Designing a nanobody against an ArnR1-like winged helix protein

The target is an ArnR1-like winged helix-turn-helix domain-containing protein.

Target sequence: MSKDEDSFENESHDDLKYLLGEIGIDILLAIDSGAKNFKTIQIFTGCSISCIKGRIPVLLELDLIYKNNNDYFLTEKGIDFKKEMKNETK

Starting nanobody, numbered sequentially along the chain: QVQLQESGGGLVQAGGSLRLSCVASGRSISDYTVVWFRQAPGKERKFVAAIRDGRTLYAESVKGRFTISRDNAKNTVHLQMNSLKPEDTAVYYCHSFYPYGPDDYWGKGTQVTVSS

Predicted complex (target, then binder):
């Protein structure tokens, strides 16, 4: 696995945002805010468990979140991606 | 209501190729994100590739070997799998979800077995 900080290129972040959509972004932001599992993610986002189960594997494989003892956390890439989304509103 | 059906799986020797299809019925999924996942026995489901419109994304383990594509006229998404390896052995599922809402659909899966 590459350790490069820019292993995701700029186009990759735009593609990620587009592919994930609003619901995928909401799940990422819920995890950032302290939601750690499917139940708490559902409470934070209002998404069905089925919806969350479909998006979590995408977030994991793209290295935006990681799993530790059945809880989810943002990776450094996930934190960087989140910061870029916040900057886009300006 | 959408129903997804995968096809094209089977047994193939390492180095070989397979083309999976995911056909949607009930309504158009042209506005949906479609994802291929795979799951080996006793393991968690893993992301393989995704497509929305013309934008694609691949898991690192399949880049350069797999190509995802969409034929909206047939309401179908394909996964072309080349240079197959035994570690690609899994049940492959297609998953379709609406990026801005809770709608999501799963296929039943198709088995891919790569022998050495």
């Amino acid at each position: 696995m590459s350790k490069d900080e820019d292993s995701f290129e700029n186009e990759s972040h735009d593609d990620l945002k587009y592919l994930l959509g609003e619901i995928g972004i909401d799940i990422l932001l819920a995890i950032d805010s302290g939601a750690k599992n499917f139940k708490t993610i559902q409470i934070f986002t209002g998404c069905s468990i089925s919806c969350i189960k479909g998006r979590i594997p995408v977030l994991l494989e793209l290295d935006l979140i990681y799993k530790n003892n059945n809880d989810y956390f943002l990776t450094e890439k996930g934190i960087d991606f989140k910061k870029e989304m916040k900057n886009e509103t300006k | 209501q959408v129903q997804l059906q995968e096809s094209g799986g089977g047994l193939v020797q390492a180095g070989g190729s397979l083309r999976l299809s995911c056909v949607a019925s009930g309504r158009s999924i042209s506005d949906y994100t479609v994802v291929w996942f795979r799951q080996a026995p006793g393991k968690e489901r893993k992301f393989v590739a995704a497509i929305r419109d013309g934008r694609t994304l691949y898991a690192e383990s399949v880049k350069g070997r797999f190509t995802i594509s969409r034929d909206n006229a047939k309401n179908t998404v394909h996964l072309q799998m080349n240079s197959l390896k035994p570690e690609d052995t899994a049940v492959y599922y297609c998953h379709s979800f609406y990026p801005y809402g809770p709608d999501d659909y799963w296929g039943k899966g198709t088995q891919v077995t790569v022998s050495s």

Every structure and change in binding described here is a computed prediction, not a measurement.

Trial 1 changes the binder's Arg52 to Gly, Tyr58 to His and Tyr98 to Asp. Predicted affinity increases, and this becomes the running best. In CDR2, Arg52 lay against the target's Tyr18 and hydrogen-bonded to its backbone, whereas glycine only grazes that area. His58 brushes the target's Glu61. In CDR3, Asp98 gains a backbone hydrogen bond to the target's Arg55. An acid plausibly suits that positive neighbor, but no edit can be credited alone.

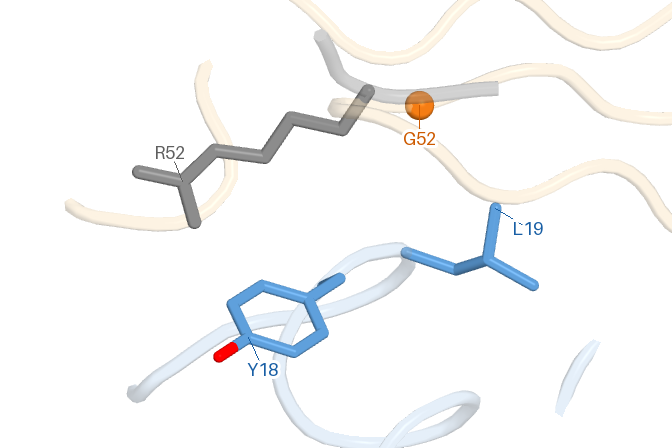
Arg52 to Gly near the target's Tyr18 and Leu19, with the old side chain gray, the new orange and target residues blue. These views use one predicted model apiece and draw its polar contacts as dashes; the discussion ignores those that don't recur across predictions.

Trial 2 edits Arg55 to Glu, Gly101 to Tyr and Asp104 to Ala. The variant is a far poorer predicted binder, with no reliable placement on the target. The binder's Arg55, in CDR2, formed salt bridges with the target's Asp14 and Asp15, which would probably repel glutamate. Alanine also cannot reproduce the hydrogen bond from Asp104, in CDR3, to the target's Ser50.

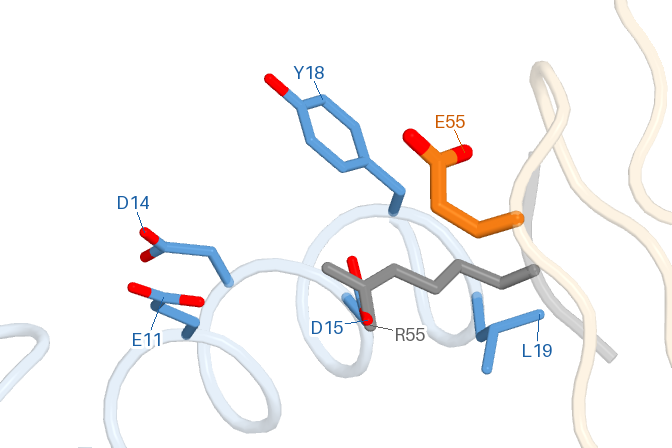
The binder's Arg55 to Glu, with the target's Asp14, Asp15 and Tyr18.

Trial 3 combines Asp53 to Leu, Pro99 to Lys and Gly101 to His, and it underperforms in silico. Leu53 gains packing on the target's Tyr18, while His101 remains peripheral. Pro99, in CDR3, touched the target's Leu20 and made backbone-to-backbone hydrogen bonds with its Glu22 and Ile23. Lysine keeps only the Glu22 bond, suggesting that proline's rigidity helps align the two backbones.

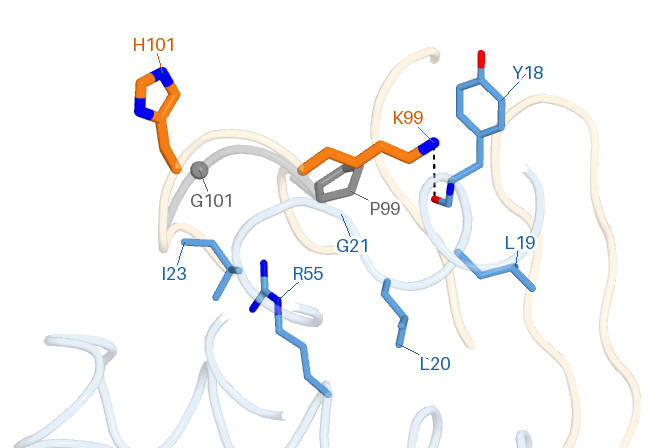
Pro99 to Lys and Gly101 to His, with the target's Leu20, Gly21 and Ile23.

In trial 4, Thr33 goes to Pro, Gly52 to Gln and Asp98 to Ser. Predicted affinity decreases sharply. Thr33, in CDR1, packed against the target's Leu19 and bonded to its backbone, but proline hardly reaches it. The binder's Leu57 loses Leu19 too, and Ser98 lacks the bond to the target's Arg55. Gln52 does gain contact with the target's Tyr18, but losing the grip on hydrophobic Leu19 may matter more.

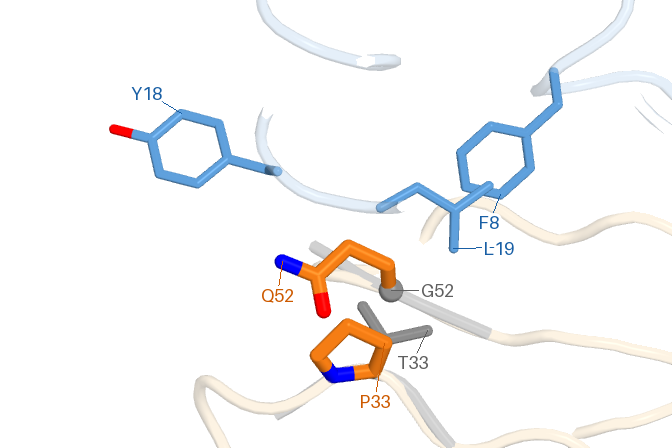
Gly52 to Gln and Thr33 to Pro by the target's Tyr18 and Leu19, with the old binder overlaid on the new pose.

Trial 5 changes Phe97 to Tyr, Asp98 to Gln and Asp104 to Gln, all in CDR3. Predicted affinity is essentially unchanged, so the running best stands. Tyr97 trades packing on the target's Leu20 for Leu19 and adds a hydrogen bond to the Leu19 backbone. Gln98 loses its bond to the target's Arg55, and Gln104 keeps the target's Cys51 but releases Ser50. Gains and losses may simply cancel.

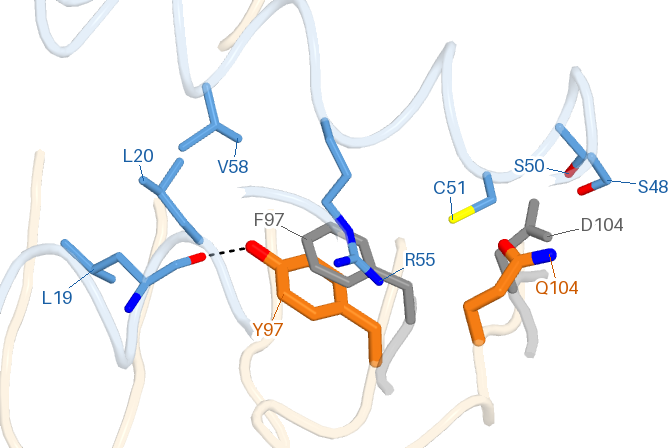
Phe97 to Tyr and Asp104 to Gln, with the target's Leu19, Ser50, Cys51 and Arg55.

Trial 6 brings Gly52 to Ile, Phe97 to Thr and Asp104 to Tyr. The set is computed to be highly unfavorable and yields no trustworthy complex. Branched isoleucine may crowd the target's Tyr18 and Leu19, and tyrosine may be too large for aspartate's place beside the target's Ser50 and Cys51. Without a dependable structure, both ideas are conjecture.

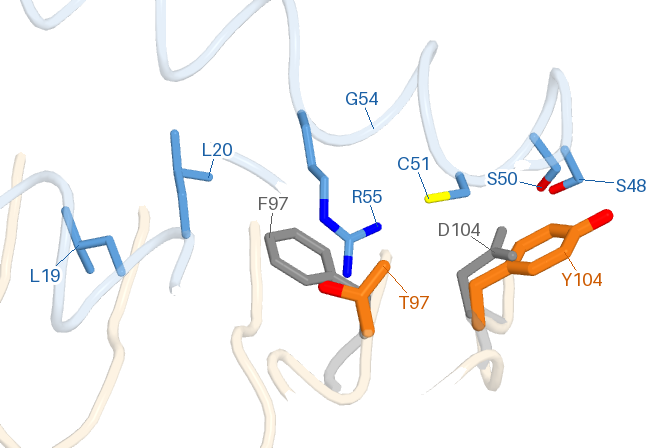
Asp104 to Tyr and Phe97 to Thr, overlaid on the earlier pose, with the target's Leu20, Ser50, Cys51 and Arg55.

Trial 7 edits Ile51 to Leu, Arg55 to Gly and Asp104 to Ser, giving a poorer predicted binder. Position 51 had little contact to lose. Gly55, however, gives up the salt bridges to the target's Asp14 and Asp15 and the packing on its Tyr18 and Leu19. Ser104 drops the hydrogen bond to the target's Ser50. These losses apparently outweigh new contacts with Tyr18 from the binder's Thr33 and Tyr100.

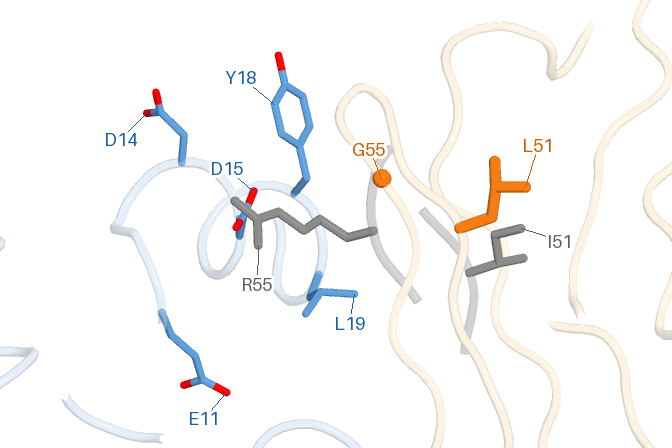
The binder's Arg55 to Gly and Ile51 to Leu, with the target's Asp14, Asp15, Tyr18 and Leu19.

With Arg55 to Leu, Phe97 to Leu and Gly101 to Arg, trial 8 shows a decrease in predicted affinity. Leu55 rests against the target's Phe8 and Asp15 but cannot form salt bridges. Leu97 exchanges the target's Leu20 for Gly54, and Arg101 makes only glancing contact. The binder's Asp104 leaves the target's Ser50 and pairs with the target's Arg55. Greasy contact at binder position 55 seems an inadequate substitute for positive charge.

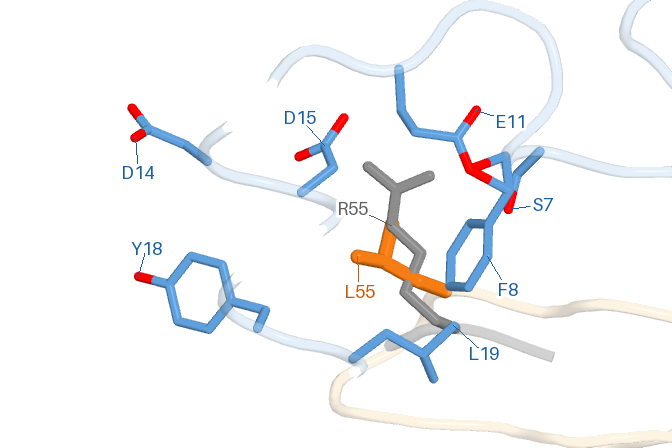
The binder's Arg55 to Leu, with the target's Phe8, Asp14 and Asp15.

Trial 9 changes Thr33 to Val, Phe97 to Gly and Gly101 to Ile. It outperforms the running best in silico by a wide margin and replaces it. Val33 loses threonine's hydrogen bond but still packs on the target's Leu19, a natural hydrophobic partner. Gly97 gives up the ring's packing on the target's Leu20 and Arg55, and Ile101 scarcely meets the target.

The new contacts appear elsewhere in CDR3: Pro102 settles on the target's Cys47, and Asp103 makes a backbone hydrogen bond to the target's Arg55. The framework's Glu44 meanwhile loses its salt bridge to the target's Lys67. Removing the ring may let CDR3 seat differently, though the edits' contributions cannot be separated.

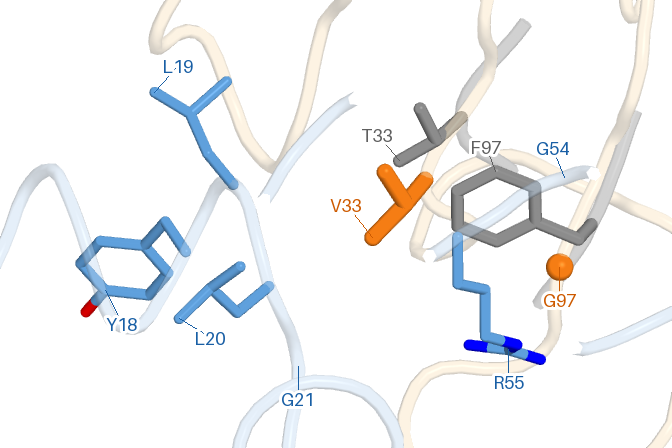
Thr33 to Val and Phe97 to Gly, with the target's Leu19, Leu20 and Arg55.

Trial 10 introduces Ala59 to Tyr, Asp98 to Ser and Pro99 to Tyr, and is computed to be unfavorable. Tyr99 preserves the backbone bonds to the target's Glu22 and Ile23 and adds contacts with its Tyr18 and Gly21. Ser98 keeps the backbone bond to the target's Arg55, and Tyr59 stays marginal. The framework's Trp106 loses the target's Lys53, but the contacts do not readily explain the decline.

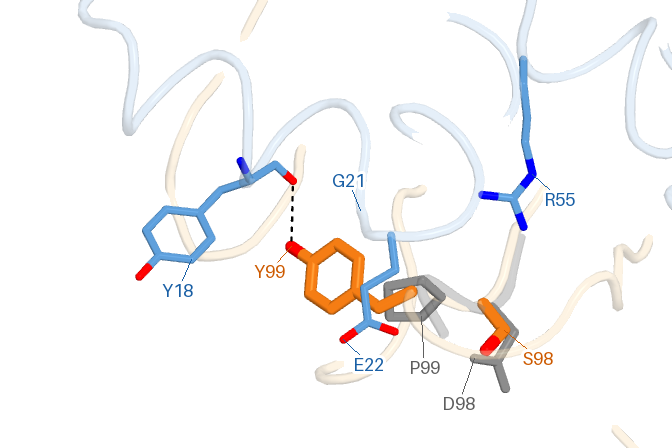
Pro99 to Tyr and Asp98 to Ser, with the target's Tyr18, Gly21, Glu22 and Arg55.

In trial 11, the edits are Thr56 to Lys, Leu57 to Phe and Asp103 to Asn. Predicted affinity falls steeply, and the binder shifts position. Leu57, in CDR2, fitted against the target's Leu19, Glu61 and Leu62. Phenylalanine retains Leu19 but swaps the others for Asp15, and the binder's Val33 and Arg55 slip off Leu19. Lys56 only skims the target, while Asn103 loses the bond to the target's Arg55. The ring may be too bulky for leucine's niche.

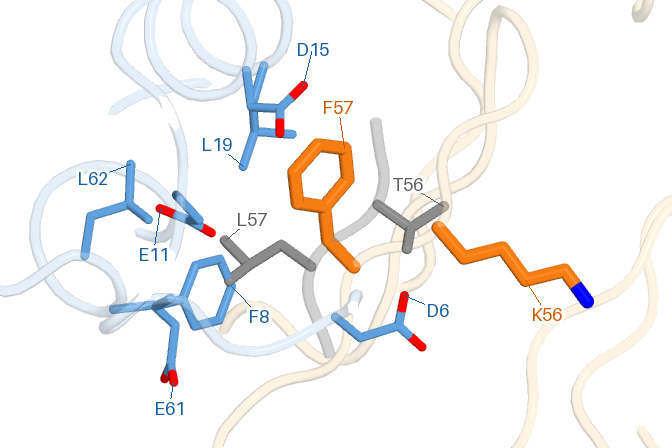
Leu57 to Phe and Thr56 to Lys, with the target's Asp15, Leu19, Glu61 and Leu62.

Trial 12 makes the edits Val35 to Tyr, Asp53 to Thr and Tyr100 to Arg. The result is a much poorer predicted binder with an altered pose. Tyr35 reaches the target's Leu19, Arg55 and Val58, far beyond valine's light touch. Yet Thr53 largely releases the target's Tyr18, Arg100 leaves its Glu22, and the bonds from Asp98 to the target's Arg55 and Pro99 to its Ile23 disappear. The large tyrosine may wedge the surfaces out of register.

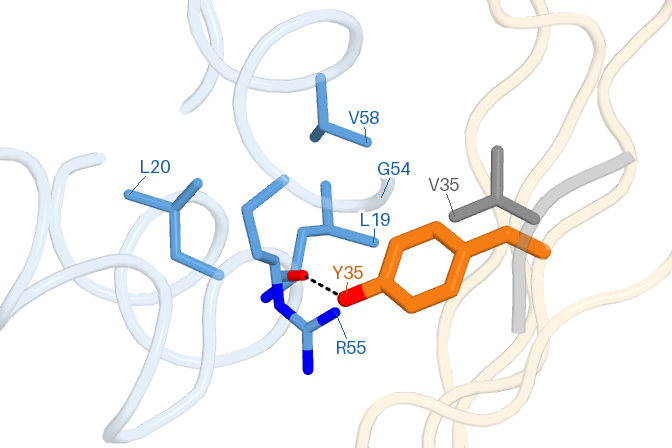
Val35 to Tyr, with the target's Leu19, Arg55 and Val58.

Trial 13 changes Ile51 to Pro, Asp53 to Leu and Asp98 to Glu. It underperforms badly in silico, and no credible pose emerges. Ile51 hardly contacted the target, but proline could distort the strand leading into CDR2. Asp53's packing on the target's Tyr18 and Asp98's bond to the target's Arg55 are also at stake, so the cause is uncertain.

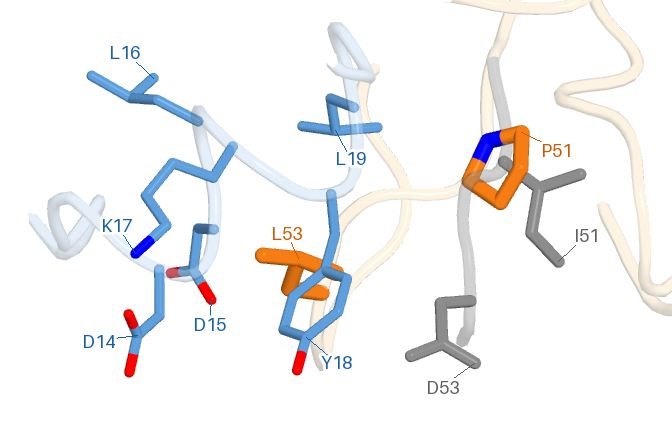
Asp53 to Leu and Ile51 to Pro, overlaid on the earlier pose, with the target's Asp15, Tyr18 and Leu19.

Trial 14 combines Gly52 to Arg, Asp98 to Asn and Pro99 to Glu. Predicted affinity drops greatly, leaving the placement unresolved. Glu99 would put negative charge beside the target's Glu22, while Asn98 removes it near the target's Arg55. Arginine at 52 was accommodated in the starting design, so it cannot be assumed to be the sole cause.

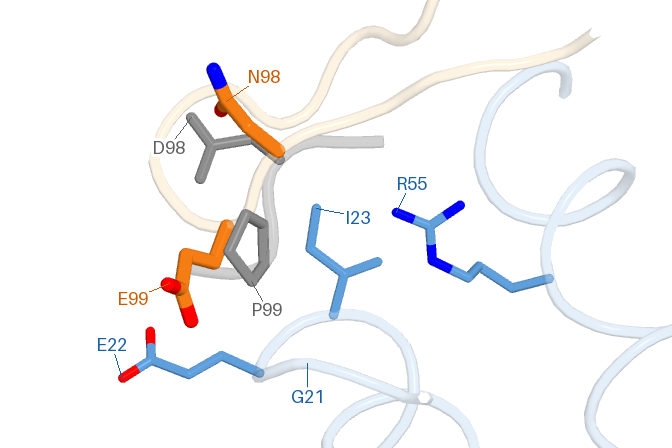
Pro99 to Glu and Asp98 to Asn, with the target's Glu22, Ile23 and Arg55.

Trial 15 edits Leu57 to Asn, Gly97 to Asn and Asp104 to His. This is computed to be very unfavorable, without a dependable bound structure. Polar asparagine seems ill suited to leucine's place against the target's Leu19 and Leu62. Asn97 restores a side chain near the target's Arg55, and His104 may disrupt aspartate's hydrogen bonds to the target's Ser50 and Cys51 backbone.

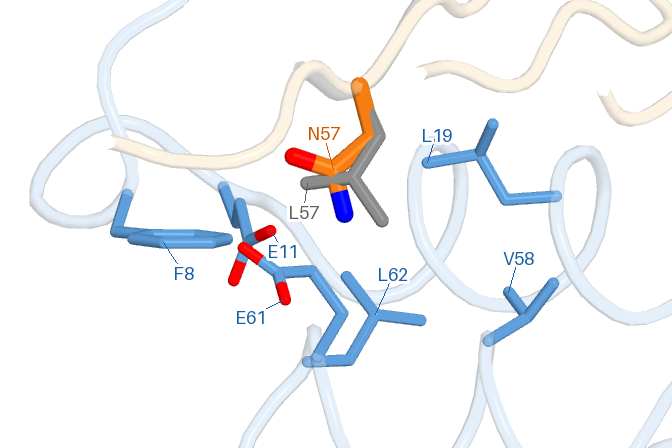
Leu57 to Asn, overlaid on the earlier pose, with the target's Leu19, Glu61 and Leu62.

In trial 16, Val33 goes to Arg, Ala59 to Thr and Asp104 to Asn. The variant is a far poorer predicted binder and cannot be placed with confidence. Arg33 puts a long, charged group where valine met the target's Leu19, a likely mismatch. Ala59 had little contact, and Asn104 keeps aspartate's shape but removes its charge beside the target's Ser50 and Cys51.

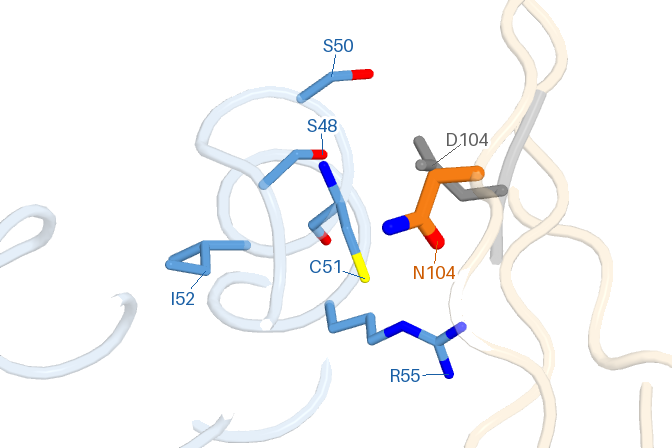
Asp104 to Asn, overlaid on the earlier pose, with the target's Ser50, Cys51 and Arg55.

Trial 17 changes Ser28 to Thr, Tyr32 to Asp and Asp103 to Glu. Predicted affinity increases, and the variant becomes the running best. Neither CDR1 position, 28 or 32, holds a stable contact before or after, and Glu103 keeps the backbone bond to the target's Arg55. The contacts leave this gain unexplained.

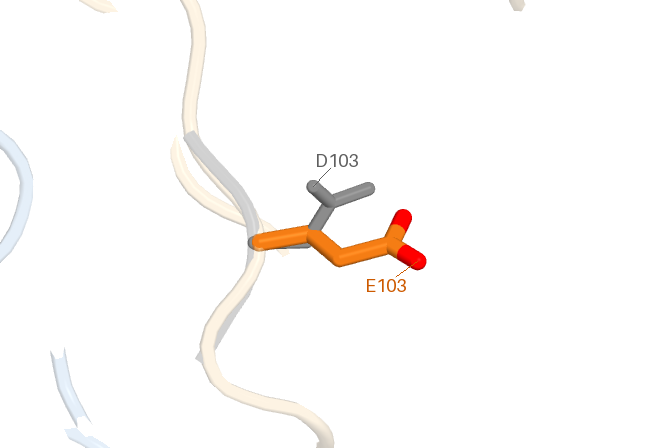
Asp103 to Glu, with no target residue close enough to be drawn.

Trial 18 brings Asp53 to Tyr, Leu57 to Lys and His58 to Arg. It underperforms severely in silico and produces no convincing pose. Lys57 puts charge against the target's Leu19 and Leu62, which nearby Glu61 may not offset. Tyr53 could crowd the target's Tyr18, while His58 had only slight contact to lose.

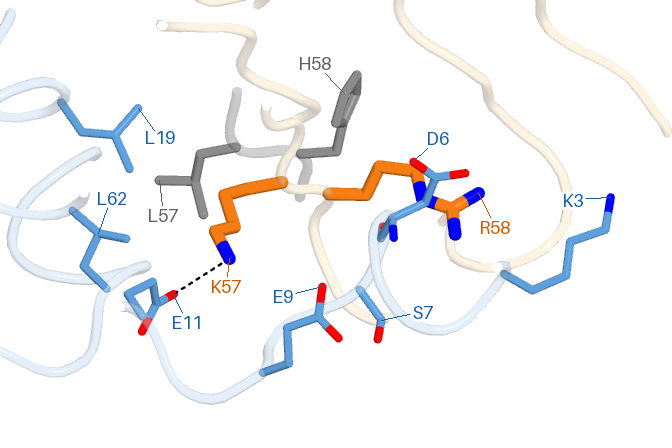
Leu57 to Lys and His58 to Arg, with the target's Glu11, Leu19 and Leu62.

The best design overall comes from trial 17 and also carries the edits of trials 1 and 9. It is a far better predicted binder than the start, with a confidently modelled interface.

Final sequence: QVQLQESGGGLVQAGGSLRLSCVASGRTISDDVVVWFRQAPGKERKFVAAIGDGRTLHAESVKGRFTISRDNAKNTVHLQMNSLKPEDTAVYYCHSGDPYIPEDYWGKGTQVTVSS

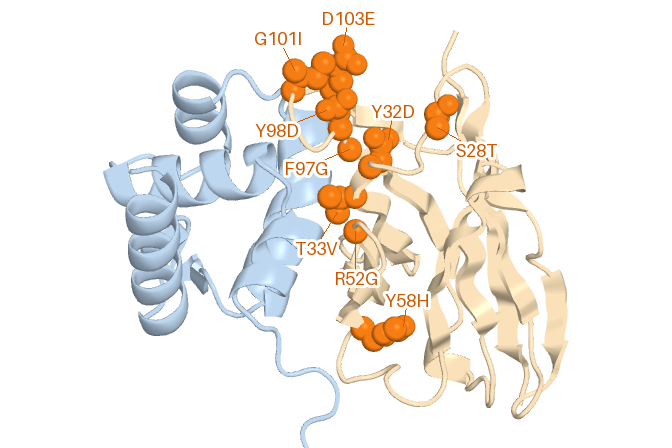
The final complex, with the target pale blue, the binder pale orange and side chains that differ from the start as orange spheres.

The predictions favor modest hydrophobic side chains around the target's Leu19: valine at binder position 33 and leucine at 57, which also reaches the target's Leu62. They favor arginine at binder position 55, facing the target's Asp15, with Asp53 resting on the target's Tyr18. The framework's Phe37, Phe47 and Trp106 cover the target helix running from Ser50 to Glu61.

In CDR3, the preferred arrangement has Pro99 pairing with the backbone of the target's Glu22 and Ile23, Tyr100 on Glu22 and Pro102 on the target's Cys47. Acidic residues at 98 and 103 make backbone bonds to the target's Arg55, and Asp104 bonds to its Ser50 and Cys51. Glycine at 52 and 97 accompanies the predicted gains, perhaps by leaving room.

Because the edits came in groups, these preferences are inferences. The predictions argue against losing the positive charge at binder position 55, putting polar or aromatic residues at 57, placing proline or arginine at 33, replacing Pro99, and adding bulk at 35 or 52.